# Tuning an antibody Fv against a Luteibacter DUF2188 protein

The surface this antibody covers is a helix with aromatic and aliphatic side chains, the loop that follows it, and a neighbouring pair of strands joined by another loop. It belongs to a DUF2188 domain-containing protein from an unclassified Luteibacter.

Target sequence: MTAVTIYVARPSTARGLWRMTTNGRAEQFHATEGEAMKAATWLARFLEDAGEEVVVKMEAADGHWEIMRS

Starting Fv: VH: QVQLVESGGGVAQPGRSLRLSCAASGFTISRDVTHWVRQAPGKGLEWVAGIRSNGNKTYYTDSVKGRFTISRDNSRSTLYLDINSLRAEDTAVYYCARLYFEDFDIHFDLWGLGTLVTVSS VL: DIQVTQSPSSLSAFVGDRVTITCRASQGSEHYLNWYQQKPGRAPKLLISSLSNLQRGVPSRFTASGSGTHFTLTISSLQPEDFATYYCQQLSYSQRYAFGGGTKVDIK

Co-folded model of the target and the binder:
Amino acid sequence: MTAVTIYVARPSTARGLWRMTTNGRAEQFHATEGEAMKAATWLARFLEDAGEEVVVKMEAADGHWEIMRS
Amino acid sequence: QVQLVESGGGVAQPGRSLRLSCAASGFTISRDVTHWVRQAPGKGLEWVAGIRSNGNKTYYTDSVKGRFTISRDNSRSTLYLDINSLRAEDTAVYYCARLYFEDFDIHFDLWGLGTLVTVSS
Amino acid sequence: DIQVTQSPSSLSAFVGDRVTITCRASQGSEHYLNWYQQKPGRAPKLLISSLSNLQRGVPSRFTASGSGTHFTLTISSLQPEDFATYYCQQLSYSQRYAFGGGTKVDIK
Repeated sequence: MTAVTIYVARPSTARGLWRMTTNGRAEQFHATEGEAMKAATWLARFLEDAGEEVVVKMEAADGHWEIMRS
Repeated sequence: QVQLVESGGGVAQPGRSLRLSCAASGFTISRDVTHWVRQAPGKGLEWVAGIRSNGNKTYYTDSVKGRFTISRDNSRSTLYLDINSLRAEDTAVYYCARLYFEDFDIHFDLWGLGTLVTVSS
Repeated sequence: DIQVTQSPSSLSAFVGDRVTITCRASQGSEHYLNWYQQKPGRAPKLLISSLSNLQRGVPSRFTASGSGTHFTLTISSLQPEDFATYYCQQLSYSQRYAFGGGTKVDIK
């Protein structure tokens, strides 16, 4: 059973944007961590209600992936 | 080739029941999120019901809650819609549709040809 | 969330005309807006997903855009095969997979 994973990644440059991705390659960009997590939570809740199993992970400052929702 | 084929439509009186089937071929259905969408004659599309790929959770539009039951049999690659307590407003072509999800692209990518349910006295 | 609606409900146009179809839908779910084409007796066909992403095999005369609550599908030069009914769809919590009411494009 394949779960959908939503990743919230830190900016790759000092002035970059927060990045939200899923299992694919497309990215959605957000100005802040809060906006990115809000967008990820919206998508997770929608997909759960649509019948998908969803995990949300956020990149911590030290680079590890923290589970924010499962 | 990949396809969805609906069956089980027909004419029924109000208050009666029908079972619609949607057979999948050419792909593995056990991973798919599959929905029923209906269209009354001359009217627009209306989402009706969805079920998780493992069958453990179901979702319905308000107008059919308590009357319709969506289910699936992954070993037969088949989706079902049990339509109970039929009403005139349930008259429609019923499509089954596969929800596509990759990245932020969420849409119905594969549709059957539809099966007509006519509710008349 | 606001109810997904379309305008006009129908229109007549000549081959070669520029056609614009409008969908009103909720702000906050702008990225999750799709456009489908449906010909009589046929299942819908996806034209554009994710607000503006043109599907493979769909002619470049189809474009879509929008923001806030206002979204459009444009056909830059209508062709005989484009006479059909068009539906927008927005994904939302309150309406799930709601479709607009449709816009029928007929031969003038």

None of these binders has been made or assayed, so all structures and outcomes are predictions. Numbering is sequential along each chain rather than following an antibody scheme. Each step is compared with the parent sequence, the best design up to that point.

## Step 1: VL L91->Y

VL L91->Y ranks worse than the parent sequence. In CDR-L3, the leucine rests against F46 on the target helix, whereas the tyrosine variant cannot be placed reliably on the target. A larger, polar-tipped ring may not fit here.

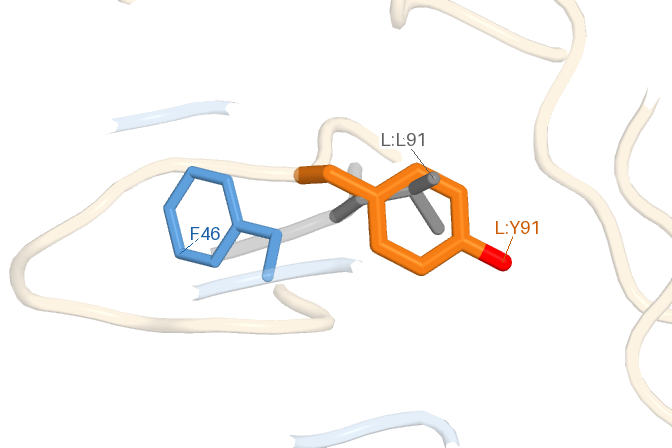
VL L91->Y beside target F46, with the old side chain gray, the new one orange and the target blue. In every panel, a dashed line is a polar contact in that particular model; the text follows the consensus of the predictions, so the two can differ.

## Step 2: VH F104->L

VH F104->L scores far above the parent sequence and is carried forward. The phenylalanine in CDR-H3 lies across target M20, T21, T22, A26, E27 and Q28 and reaches L43. Leucine keeps all of these except L43.

Elsewhere, VH I106 meets target F46, VL H31 meets target Q28, and VL R96 hydrogen-bonds to the F46 backbone, while hydrogen bonds to target E48 and T22 are lost. The smaller hydrophobic side chain may let the surrounding loops settle more comfortably.

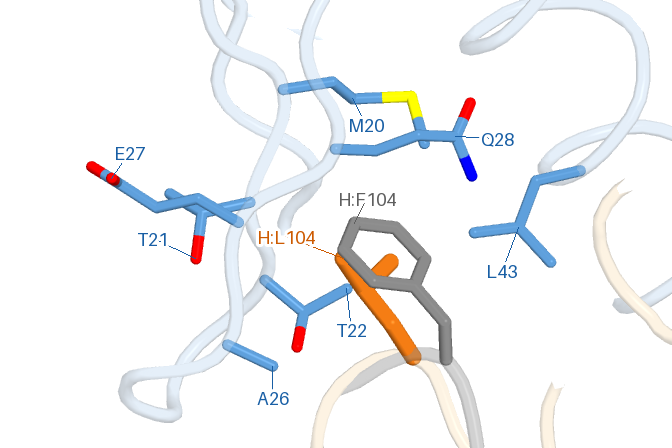
VH F104->L among target M20, T21, T22, A26, E27, Q28 and L43.

## Step 3: VH D103->Y / VL L91->P

Together, VH D103->Y / VL L91->P are predicted to weaken binding sharply. In the parent sequence, the aspartate hydrogen-bonds to the backbone of target R25 and A26, and the leucine touches target F46. The variant has no dependable binding geometry, and either mutation could be responsible.

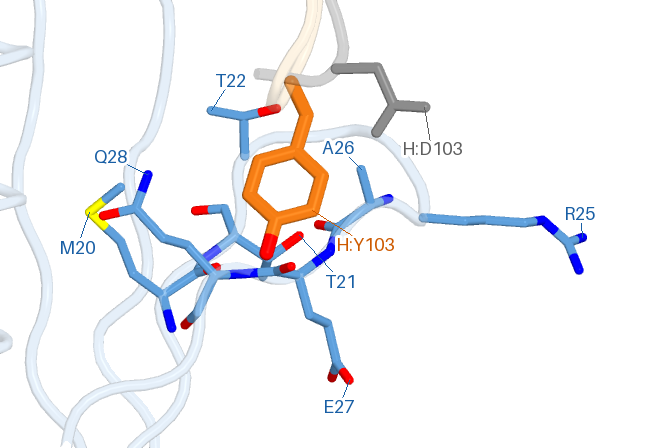
VH D103->Y overlaid on the earlier pose, near target T22, R25, A26 and E27.

## Step 4: VL Y32->I

VL Y32->I is far inferior by the score. This CDR-L1 tyrosine leans on target W42 and L43, and with isoleucine the complex becomes uncertain. A short, branched side chain probably cannot cover the helix as the flat ring does.

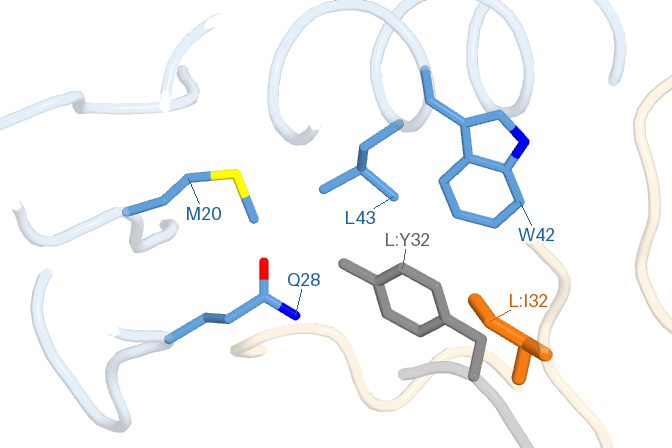
VL Y32->I with target M20, Q28, W42 and L43.

## Step 5: VH L99->N

With VH L99->N, the design ranks much worse. Neither residue touches the target consistently, and VH R52 even regains a hydrogen bond to the target E48 backbone, so the contacts do not explain the drop. Leucine may support the shape of CDR-H3.

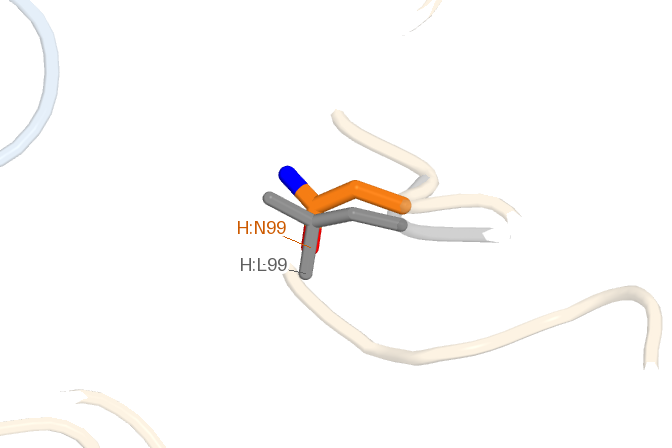
VH L99->N, with no target residue close enough to draw.

## Step 6: VL R96->M

VL R96->M is predicted to be deleterious. The CDR-L3 arginine touches target F46 and hydrogen-bonds to its backbone. Methionine has no side-chain donor and keeps no lasting contact. Other contacts rearrange, including a new hydrogen bond from VH S53 to the target A50 backbone, but apparently do not compensate.

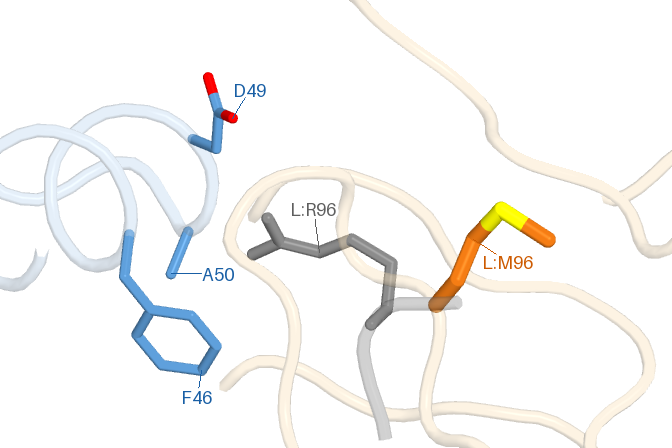
VL R96->M near target F46, D49 and A50.

## Step 7: VH D103->S

VH D103->S scores far below the parent sequence. Aspartate nestles against target G24, R25 and A26, whereas serine only grazes this loop and loses the backbone hydrogen bonds. It is probably too short to reach them.

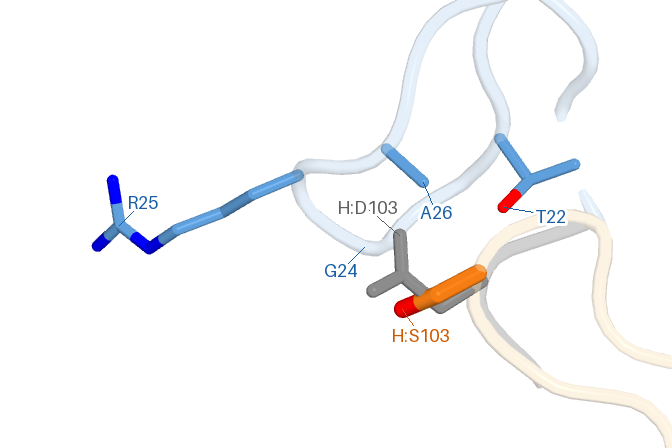
VH D103->S at the target loop containing T22, G24, R25 and A26.

## Step 8: VH R31->Y / VL L91->F

The pair VH R31->Y / VL L91->F is predicted to be strongly deleterious. Beforehand, the CDR-H1 arginine only brushes target M1 and T2, and the leucine contacts target F46. Afterwards, the binder's placement is unreliable. This is consistent with a ring crowding VL position 91, but the VH mutation may also contribute.

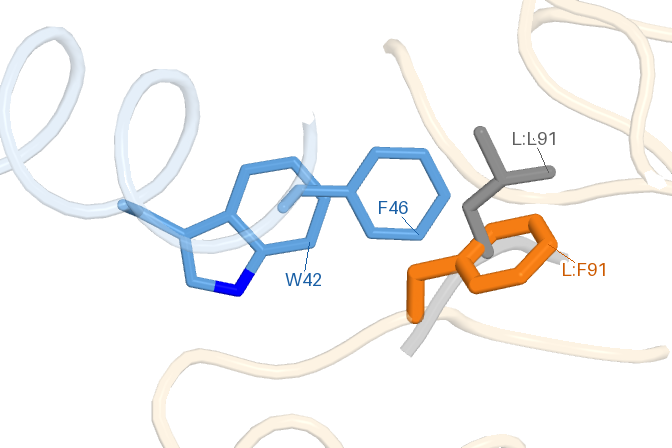
VL L91->F next to target W42 and F46.

## Step 9: VL Y93->H

VL Y93->H is predicted to be neutral, so the parent sequence keeps its tyrosine. Both CDR-L3 rings sit against target W42, R45 and F46 and hydrogen-bond to the W42 backbone. Histidine adds a further hydrogen bond to W42 with no clear benefit, suggesting that either polar ring serves.

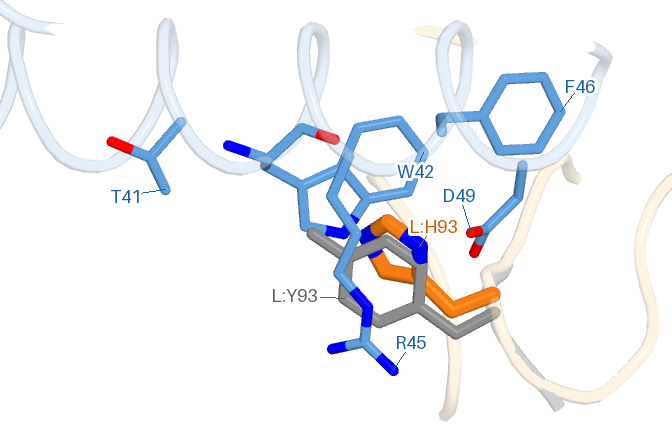
VL Y93->H alongside target T41, W42, R45, F46 and D49.

## Step 10: VL L91->K

A large fall in rank follows VL L91->K. Leucine's contact with target F46 gives way to a complex too uncertain to interpret. Putting a charge against this hydrophobic patch is likely to be costly.

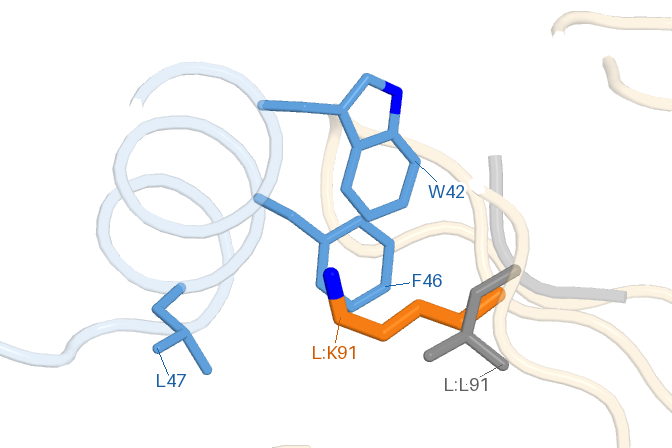
VL L91->K overlaid on the earlier pose, with target W42, F46 and L47.

## Step 11: VH F101->N

VH F101->N is predicted to weaken binding greatly. The CDR-H3 phenylalanine lies against target L47 and E52, at the end of the helix, while the asparagine variant finds no convincing position. A small amide presumably cannot replace the ring's broad nonpolar surface.

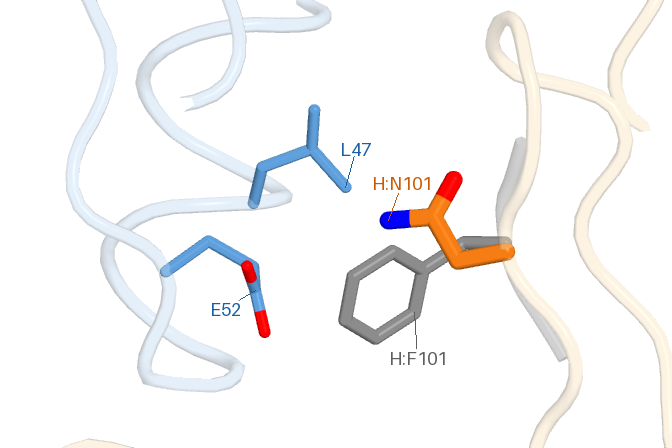
VH F101->N overlaid on the earlier pose, near target L47 and E52.

## Step 12: VH I106->Y

By the score, VH I106->Y is much inferior. Isoleucine touches target F46, but tyrosine contacts L43 instead. VL Y32 loses its own contact with L43, and VH D103 loses packing against target G24 and A26. The bulkier ring appears to disturb its neighbours.

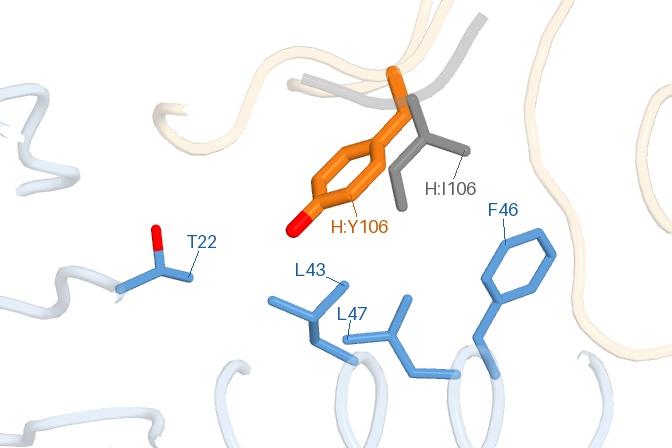
VH I106->Y among target T22, L43, F46 and L47.

## Step 13: VH D103->N

VH D103->N scores below the parent sequence, though the drop is smaller than with serine. Asparagine retains the backbone hydrogen bonds to target R25 and A26 but no longer packs against R25, and VL Y93 loses contacts with the target helix. Aspartate's shape seems to do part of the job, and its negative charge may do the rest.

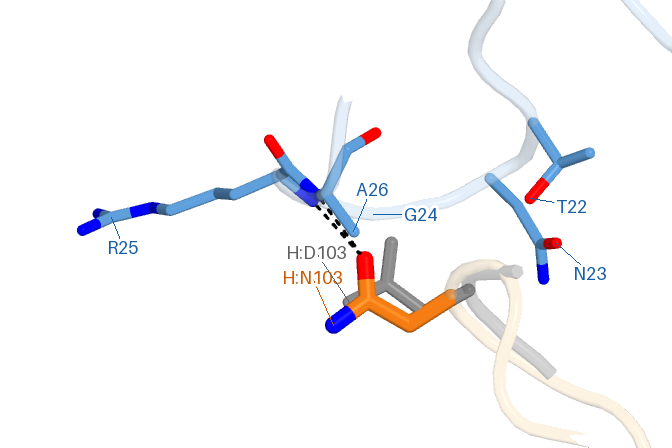
VH D103->N beside target T22, N23, G24, R25 and A26.

## Step 14: VH L104->R

The VH L104->R variant ranks far worse. Leucine fits against the target's strands and loop from M20 to Q28, but arginine leaves the binding geometry unresolved. A long, charged side chain probably suits this site poorly, given the preference for leucine over even phenylalanine.

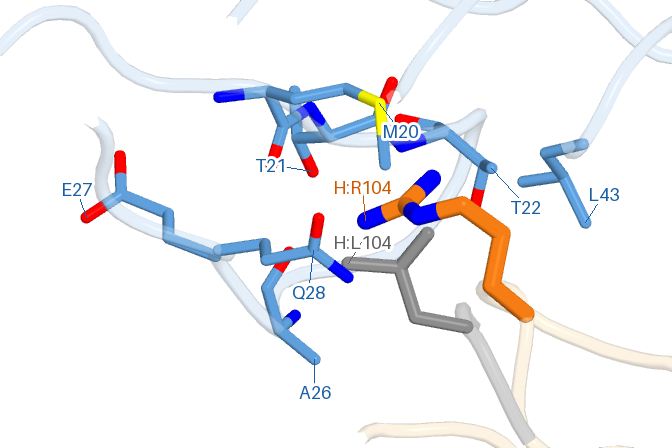
VH L104->R overlaid on the earlier pose, among target M20, T22, A26, Q28 and L43.

## Step 15: VH F101->Y / VL Q95->N

VH F101->Y / VL Q95->N is superior by the score and becomes the parent sequence. Tyrosine keeps phenylalanine's contacts with target L47 and E52, extends to F46 and A50, and hydrogen-bonds to E52. In CDR-L3, asparagine lightly brushes target W42 and F46, where glutamine had no consistent contact.

The binder also shifts, bringing VH V33 against target A50. A ring with an added hydroxyl plausibly suits a hydrophobic patch edged by glutamate, but neither mutation can be credited alone.

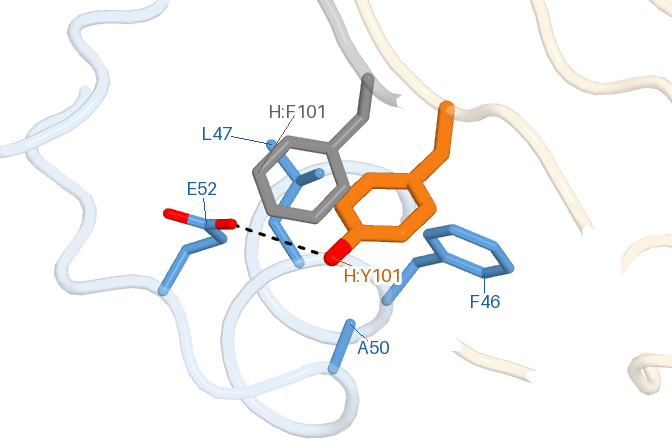
VH F101->Y with target F46, L47, A50 and E52.

## Step 16: VH V33->I

VH V33->I is predicted to strengthen binding and is kept. Both residues contact target A50 from CDR-H1, and isoleucine's extra carbon may fill the space better. Nearby, VH R52 and Y59 gain hydrogen bonds to the target D49 backbone, while VH S53 loses its bond to the A50 backbone.

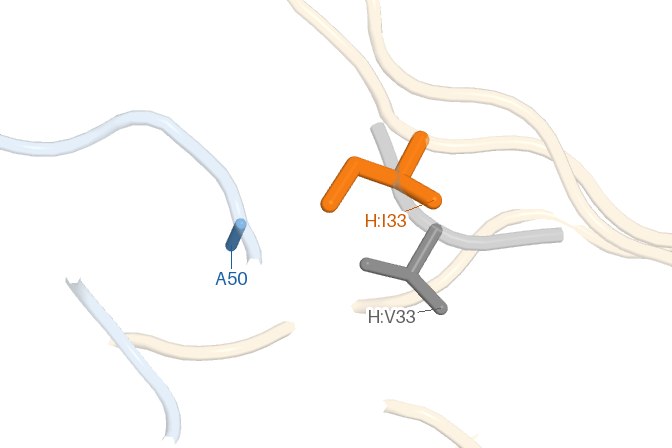
VH V33->I against target A50.

## What this target wants from a binder

The best design overall carries VH V33->I / F101->Y / F104->L and VL Q95->N. It ranks far above the starting Fv, and its interface is predicted with confidence.

Final Fv: VH: QVQLVESGGGVAQPGRSLRLSCAASGFTISRDITHWVRQAPGKGLEWVAGIRSNGNKTYYTDSVKGRFTISRDNSRSTLYLDINSLRAEDTAVYYCARLYYEDLDIHFDLWGLGTLVTVSS VL: DIQVTQSPSSLSAFVGDRVTITCRASQGSEHYLNWYQQKPGRAPKLLISSLSNLQRGVPSRFTASGSGTHFTLTISSLQPEDFATYYCQQLSYSNRYAFGGGTKVDIK

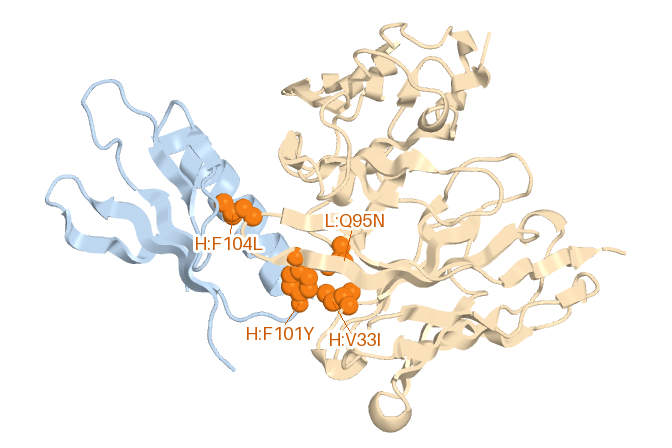
The final complex, with the target pale blue, the binder pale orange and side chains that differ from the start as orange spheres.

On the target helix, the predictions favor close-fitting hydrophobic cover for W42 and F46: leucine at VL 91, isoleucine at VH 106, tyrosine at VL 32, and tyrosine or histidine at VL 93. At the helix end, they favor a ring at VH 101 and isoleucine at VH 33, while VH R52, K57 and Y59 supply polar contacts around target E48 and D49.

On the strands and their loop, they favor leucine at VH 104 and aspartate at VH 103, which grips the backbone of target R25 and A26. VH L99 and VL R96 are also worth keeping, although neither is a steady contact in the final model.

The changes to avoid, by these predictions, are bulky rings at VL 91 or VH 106, positive charges at VL 91 or VH 104, loss of the ring at VL 32 or VH 101, and neutral replacements for VH D103.